# Reading a minibinder's interface with a DinB-like protein

The target is a bacterial DinB-like domain-containing protein, or possibly one domain of it: MTTADELIADYRRNTWIIREQNKGLTHTQALTQPPYNINCMNWVLGHILASRDDVLAMVGADPLFGSRAGPYTRESEPITEDGPGVVSLDDLIDLVGKSQHALAAALSASGNALTEQIEDEETLAQQIRFLLWHDTYHTGQTDLLRQMSGMNDAIIT

The starting design is a 93-residue minibinder: SLTLVEKFEEEFGDGNPSLNEIMEFILEVEDQIAIGGPEVEDAEEVAEEVEEAIEAAEESGASPEDVQSAKDALAELAAMVDEYKEEIAEEAQ

Computed backbone of the complex, before any changes:
Amino acid sequence: MTTADELIADYRRNTWIIREQNKGLTHTQALTQPPYNINCMNWVLGHILASRDDVLAMVGADPLFGSRAGPYTRESEPITEDGPGVVSLDDLIDLVGKSQHALAAALSASGNALTEQIEDEETLAQQIRFLLWHDTYHTGQTDLLRQMSGMNDAIIT
Amino acid sequence: SLTLVEKFEEEFGDGNPSLNEIMEFILEVEDQIAIGGPEVEDAEEVAEEVEEAIEAAEESGASPEDVQSAKDALAELAAMVDEYKEEIAEEAQ
């Protein structure tokens, strides 16, 4: 059975990886478009934040990223340059840290609600675990995106 | 290497840290606890220093939203310290 503590710990690991993979990176480097049809670091971080807002909503908490999520949804246009609605890298990293604490508070407060079935015989915890997998997938992209931005190093191996 | 309390004093000893600075420090403390780095007493003491710093920022008029974010961060830290105490106690048996 997936517990609030397990979800929080897994989100914390991802948060640590994201913070490490962005150390020394500039806003301009985070907008570096990879040579293939994949998203830049800036988009990936905003997309993680938008998805963490979905988890907060599932447990009855207020969104953290909020209306800033518009350019960062799966249906958004690619972010290929700086512009209106593009969040700074410093703000994205700050919000990723704050999202960890908001998730921890909201998941801890959920109690037995996490084990109640909500839809199609799934528990809330199982639904959140799918979004944690999504968060982890995008966390994994940050290694390659860091190196593609010109920081040709291996911080986490 | 420095204890968590020494790191707190090095970063904040001469000033009044912002809530954002305190929340970033909490993330660093949590990272250290996750790898078993600090002594339990060090983790407990720095959590109290952080709590006092958050209270001081609140009394100085920090926004309610920032105060809530900092209290969320403190609650996660406190839970991690409690779990850490249990883990260390089990390892000592």

The site is mostly helical. One stretch of the target presents Arg12, Trp16 and Arg19, and another runs from Asp94 through Lys98 and His101 to Ala105. The binder meets them with its second and fourth helices.

All structures, and all verdicts on whether binding rises, falls or holds, are computed rather than measured. Each trial makes one replacement in the template, the best design so far.

## Tryptophan in place of Met80

Met80, on the binder's fourth helix, rests against the target's Arg12. Does tryptophan here carry a binding penalty?

Yes, a large predicted one. The variant has no reliable pose, so its contacts are unknown. A rigid double ring may not fit where flexible methionine does.

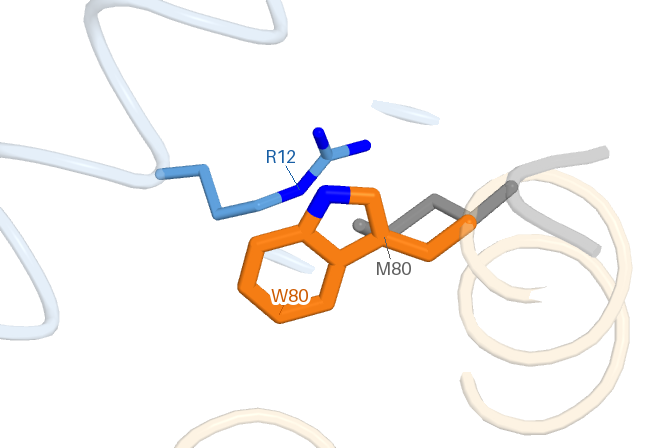
Tryptophan in place of Met80 near the target's Arg12, with the old side chain gray, the new one orange and target residues blue. Each close-up shows one of several predicted models, with close polar atoms joined by dashes; the text follows the consensus of the predictions, so the two can differ.

## Arginine in place of Glu30

Glu30, on the binder's second helix, only grazes the target's Arg12 and His101. Is arginine likely to harm binding?

Yes, the predicted harm is severe, and no trustworthy complex emerges. Reversing the charge so close to Arg12 plausibly brings repulsion.

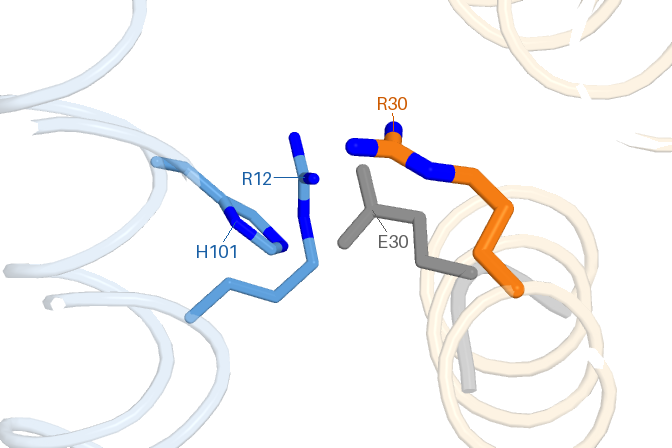
Arginine in place of Glu30, with the target's Arg12 and His101.

## Glutamine in place of Glu76

From the fourth helix, the binder's Glu76 forms a salt bridge with the target's Arg12, hydrogen-bonds to Gln100 and His101, and touches Ala104. Where does the glutamine variant land relative to the template?

Below it in predicted binding, with an uncertain pose. Glutamine keeps the size and can still hydrogen-bond, so the missing negative charge is the likely cause.

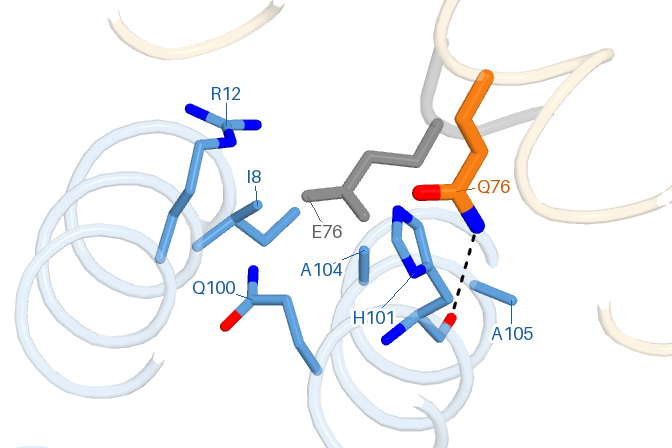
Glutamine in place of Glu76, with target residues including Arg12, Gln100, His101 and Ala104.

## Leucine in place of Met23

The binder's Met23, on the second helix, lies against the target's Lys98. What happens to binding with leucine?

It is predicted to improve greatly, and this variant becomes the template. Leu23 touches the same lysine. Elsewhere, the binder's Asp72 gains contact with the target's Ala102, while Glu76 loses its hydrogen bond to His101. These shifts hardly explain so large a gain, but the less flexible leucine may sit more snugly along lysine's hydrocarbon stem.

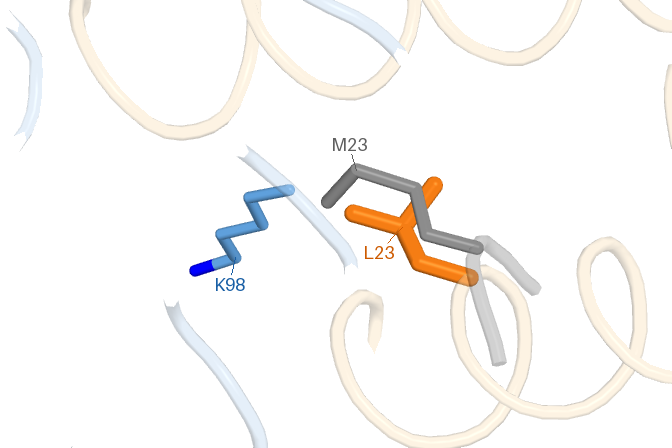
Leucine in place of Met23, with the target's Lys98.

## Aspartate in place of Asn20

Asn20, on the binder's second helix, hydrogen-bonds to the target's Lys98. Is binding better with aspartate?

No, it is predicted to be much worse. Asp20 makes a salt bridge with Lys98 but also sits near the target's negative Asp94, and repulsion may outweigh the attraction. The binder also loses contacts from Ile26 to the target's His101 and from Asp72 to Ala102.

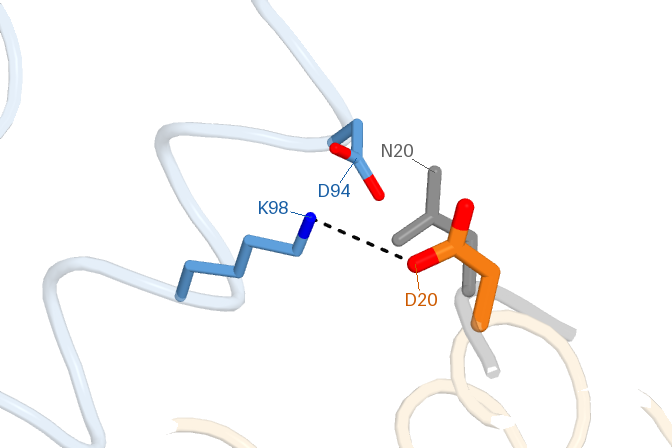
Aspartate in place of Asn20, with the target's Asp94 and Lys98.

## Leucine in place of Ser69

The binder's Ser69, on the fourth helix, touches the target's Lys98. Does the leucine variant lose or gain affinity?

Neither, by prediction, so the template stays. Leu69 reaches the target's Lys98, His101 and Ala102, and the binder's Leu23 picks up His101. However, the binder's Asp72 loses touch with His101 and Ala102, and Glu30 loses a hydrogen bond to His101. The gains and losses seem to cancel.

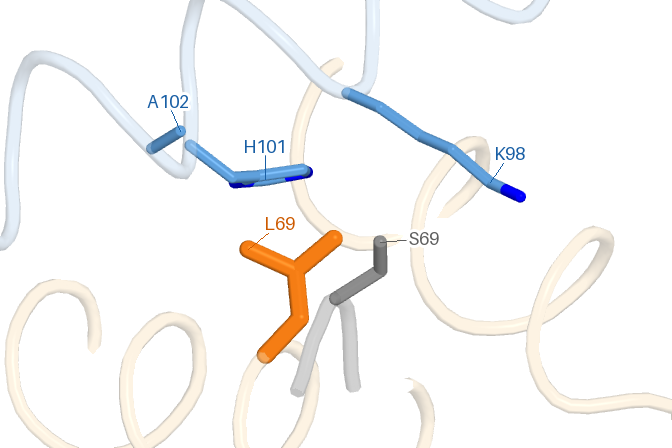
Leucine in place of Ser69, with the target's Lys98, His101 and Ala102.

## Serine in place of Asp72

Asp72, on the binder's fourth helix, nestles against the target's His101, Ala102 and Ala105. Is there a binding penalty for serine?

Yes, the computed penalty is heavy, and the variant finds no dependable pose. Serine may be too short to cover this patch.

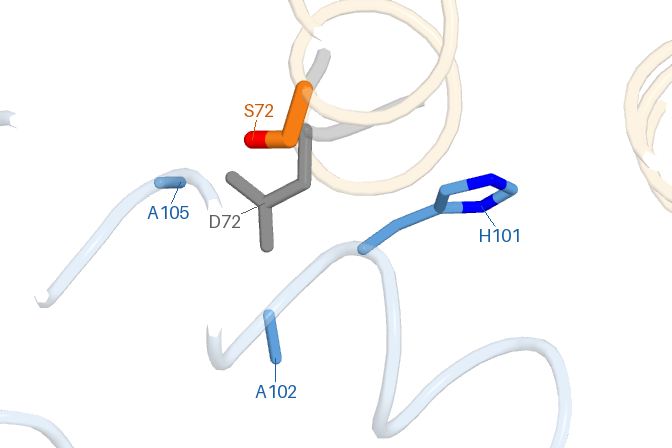
Serine in place of Asp72, with the target's His101, Ala102 and Ala105.

## Aspartate in place of Glu28

The binder's Glu28, on the second helix, just brushes the target's Arg19. Is aspartate likely to be harmful?

No, it is predicted to help, and the template now carries both Leu23 and Asp28. The new side chain forms a salt bridge with Arg19, and the binder's Glu24 gains a backbone hydrogen bond to that arginine. The charge is unchanged, so the shorter side chain probably positions it better.

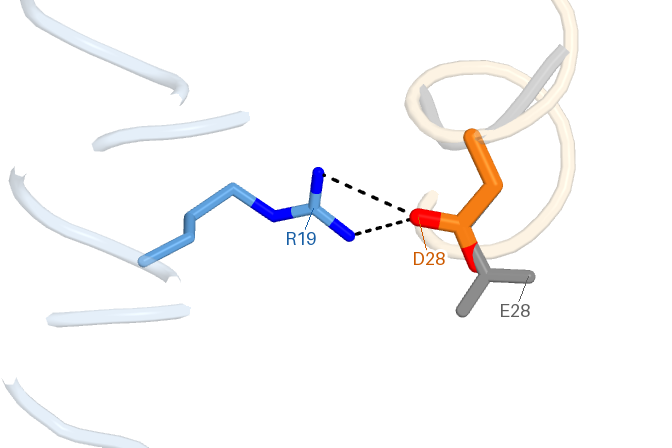
Aspartate in place of Glu28, with the target's Arg19.

## Leucine in place of Ser69, with Asp28 present

The binder's Ser69 still touches the target's Lys98. Where does the leucine variant land against this template?

On par in predicted binding, and it is not kept. Leu69 again adds the target's His101 and Ala102, and the binder's Leu23 again reaches His101. The binder's Glu30 trades His101 for a salt bridge with Arg12, while Glu24 loses its backbone bond to Arg19. Leucine seems to rearrange the interface without strengthening it.

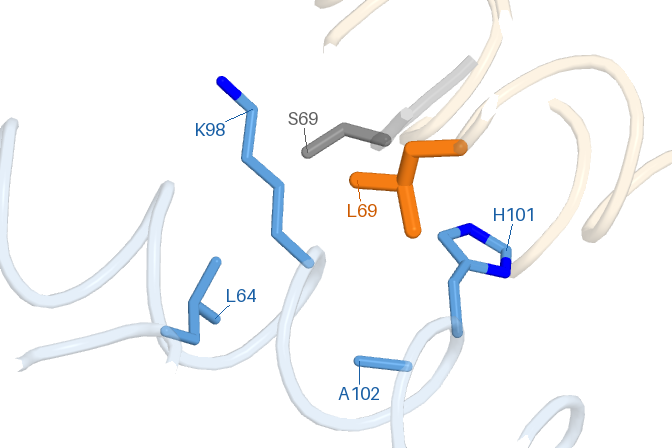
Leucine in place of Ser69, with the target's Leu64, Lys98, His101 and Ala102.

## Aspartate in place of Asn20, with Asp28 present

The binder's Asn20 now hydrogen-bonds to both Asp94 and Lys98 on the target. What happens if it becomes aspartate?

Predicted binding weakens. Asp20 again pairs with Lys98 at the price of approaching Asp94. A neutral amide can donate and accept hydrogen bonds, which likely suits these oppositely charged neighbors better.

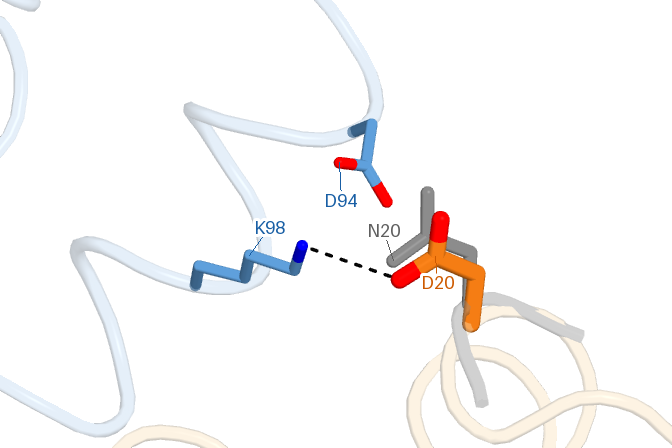
Aspartate in place of Asn20, beside the target's Asp94 and Lys98.

## Methionine in place of Ala34

Ala34, on the binder's second helix, has no lasting contact with the target. Is binding better with methionine?

No, it is computed to be worse. Met34 reaches the target's Arg12 and Arg13, and the binder's Ile35 meets Trp16. But the binder's Asp31 now sits near the target's like-charged Glu20. The binder also loses Asp66's salt bridge to Lys98, Glu24's backbone bond to Arg19 and Leu27's contact with Gln100. Added bulk may nudge it out of position.

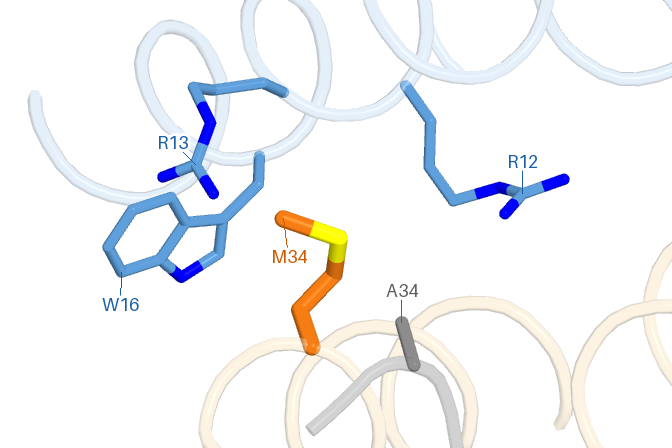
Methionine in place of Ala34, with the target's Arg12, Arg13 and Trp16.

## Serine in place of Asp72, with Asp28 present

The binder's Asp72 still covers the target's His101, Ala102 and Ala105. Does serine lose or gain affinity here?

It loses a great deal of predicted affinity. Ser72 only skims His101 and Ala105, consistent with a side chain that is too short. The binder's Glu76 regains its hydrogen bond to His101, but Glu24 loses its backbone bond to Arg19.

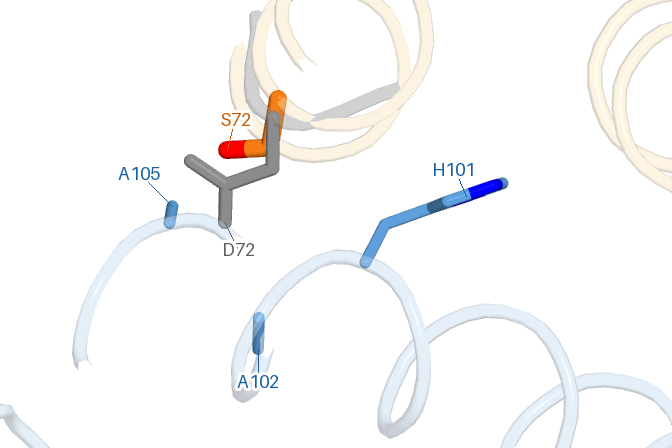
Serine in place of Asp72, beside the target's His101, Ala102 and Ala105.

## Isoleucine in place of Ala73

The binder's Ala73, on the fourth helix, sits against the target's His101. Any binding penalty from isoleucine?

Yes, a steep one is predicted. The binder adopts a different pose, in which Ile73 has no stable target contact. The original arrangement probably lacks room for a branched side chain.

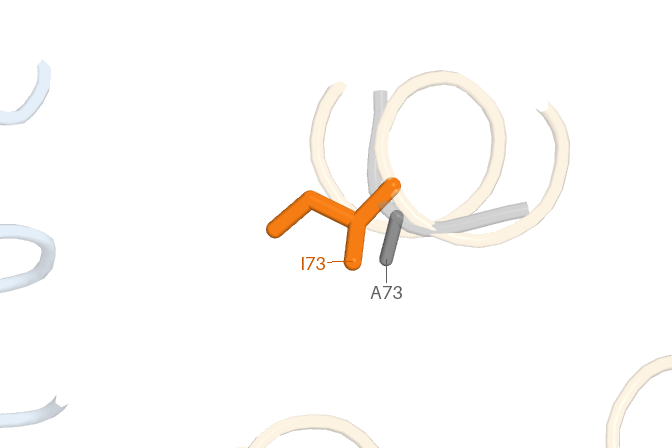
Isoleucine in place of Ala73, with the old binder laid onto the new pose and no target residue close enough to draw.

## Asparagine in place of Asp72

The binder's Asp72 lies across the target's His101, Ala102 and Ala105. Is asparagine likely to harm binding?

No, the prediction is neutral, and the template keeps aspartate. Asn72 preserves the same contacts, and the binder's Glu65 gains a salt bridge with the target's Arg68. Set beside serine, this suggests that size and shape matter more here than charge.

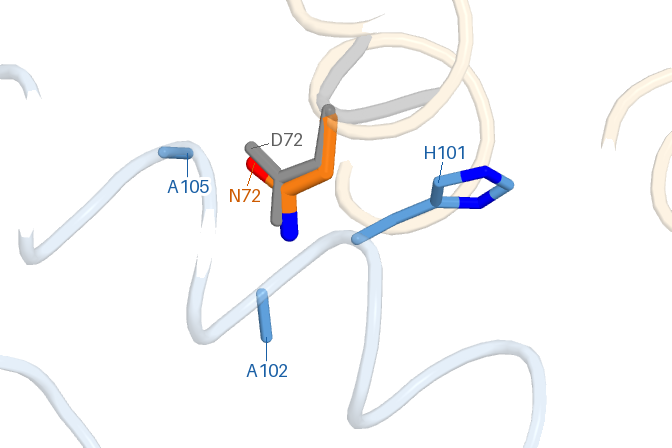
Asparagine in place of Asp72, with the target's His101, Ala102 and Ala105.

## Arginine in place of Glu30, with Leu23 and Asp28 present

The binder's Glu30 now rests against the target's His101 and hydrogen-bonds to it. Where does the arginine variant land?

Far below the template in predicted binding, again without a credible pose. A long, positive side chain likely disrupts the His101 contact and repels the target's Arg12.

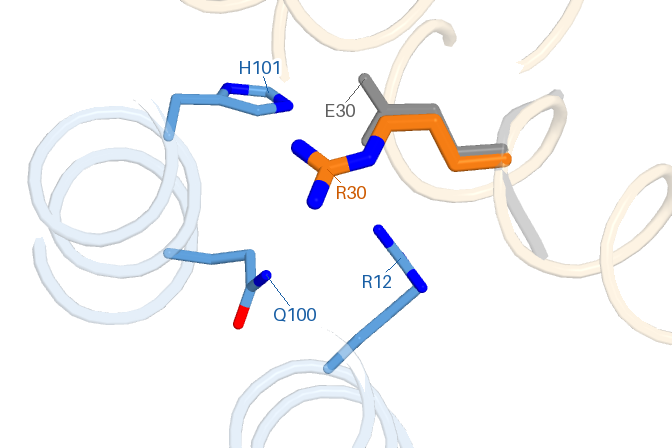
Arginine in place of Glu30, laid onto the earlier design's pose, with the target's Arg12, Gln100 and His101.

## What this target wants from a binder

The best design carries leucine in place of Met23 and aspartate in place of Glu28. It is predicted to bind far better than the start, and its modelled interface is confident.

Its sequence is: SLTLVEKFEEEFGDGNPSLNEILEFILDVEDQIAIGGPEVEDAEEVAEEVEEAIEAAEESGASPEDVQSAKDALAELAAMVDEYKEEIAEEAQ

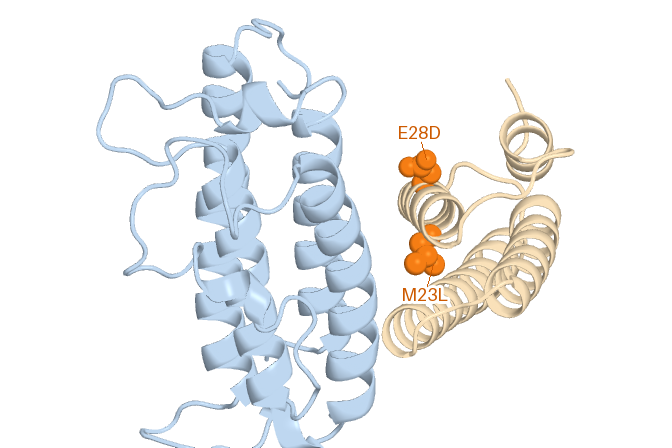
The final complex, with the target pale blue, the binder pale orange and the side chains that differ from the start as orange spheres.

The predictions favor acidic side chains facing the target's arginines: binder Asp28 and Asp31 at Arg19, and Glu76 at Arg12. Near the target's Lys98 they favor leucine at binder position 23 and neutral asparagine at 20, which also accommodates Asp94.

Around the target's His101, they favor a close fit: binder Glu30 for a hydrogen bond, a small Ala73, and aspartate or asparagine at 72. The binder's Leu27 spans the target's Arg19, Gly97, Gln100 and His101, and Asp66 pairs with Lys98, though neither these nor Asp31 is varied in the trials.

On the binder, the predictions argue against arginine at 30, a negative charge at 20, losing the charge at 76, shrinking 72 to serine, and adding bulk at 34, 73 or 80. Extra contact alone is not enough: leucine at 69 touches more of the target with no predicted gain.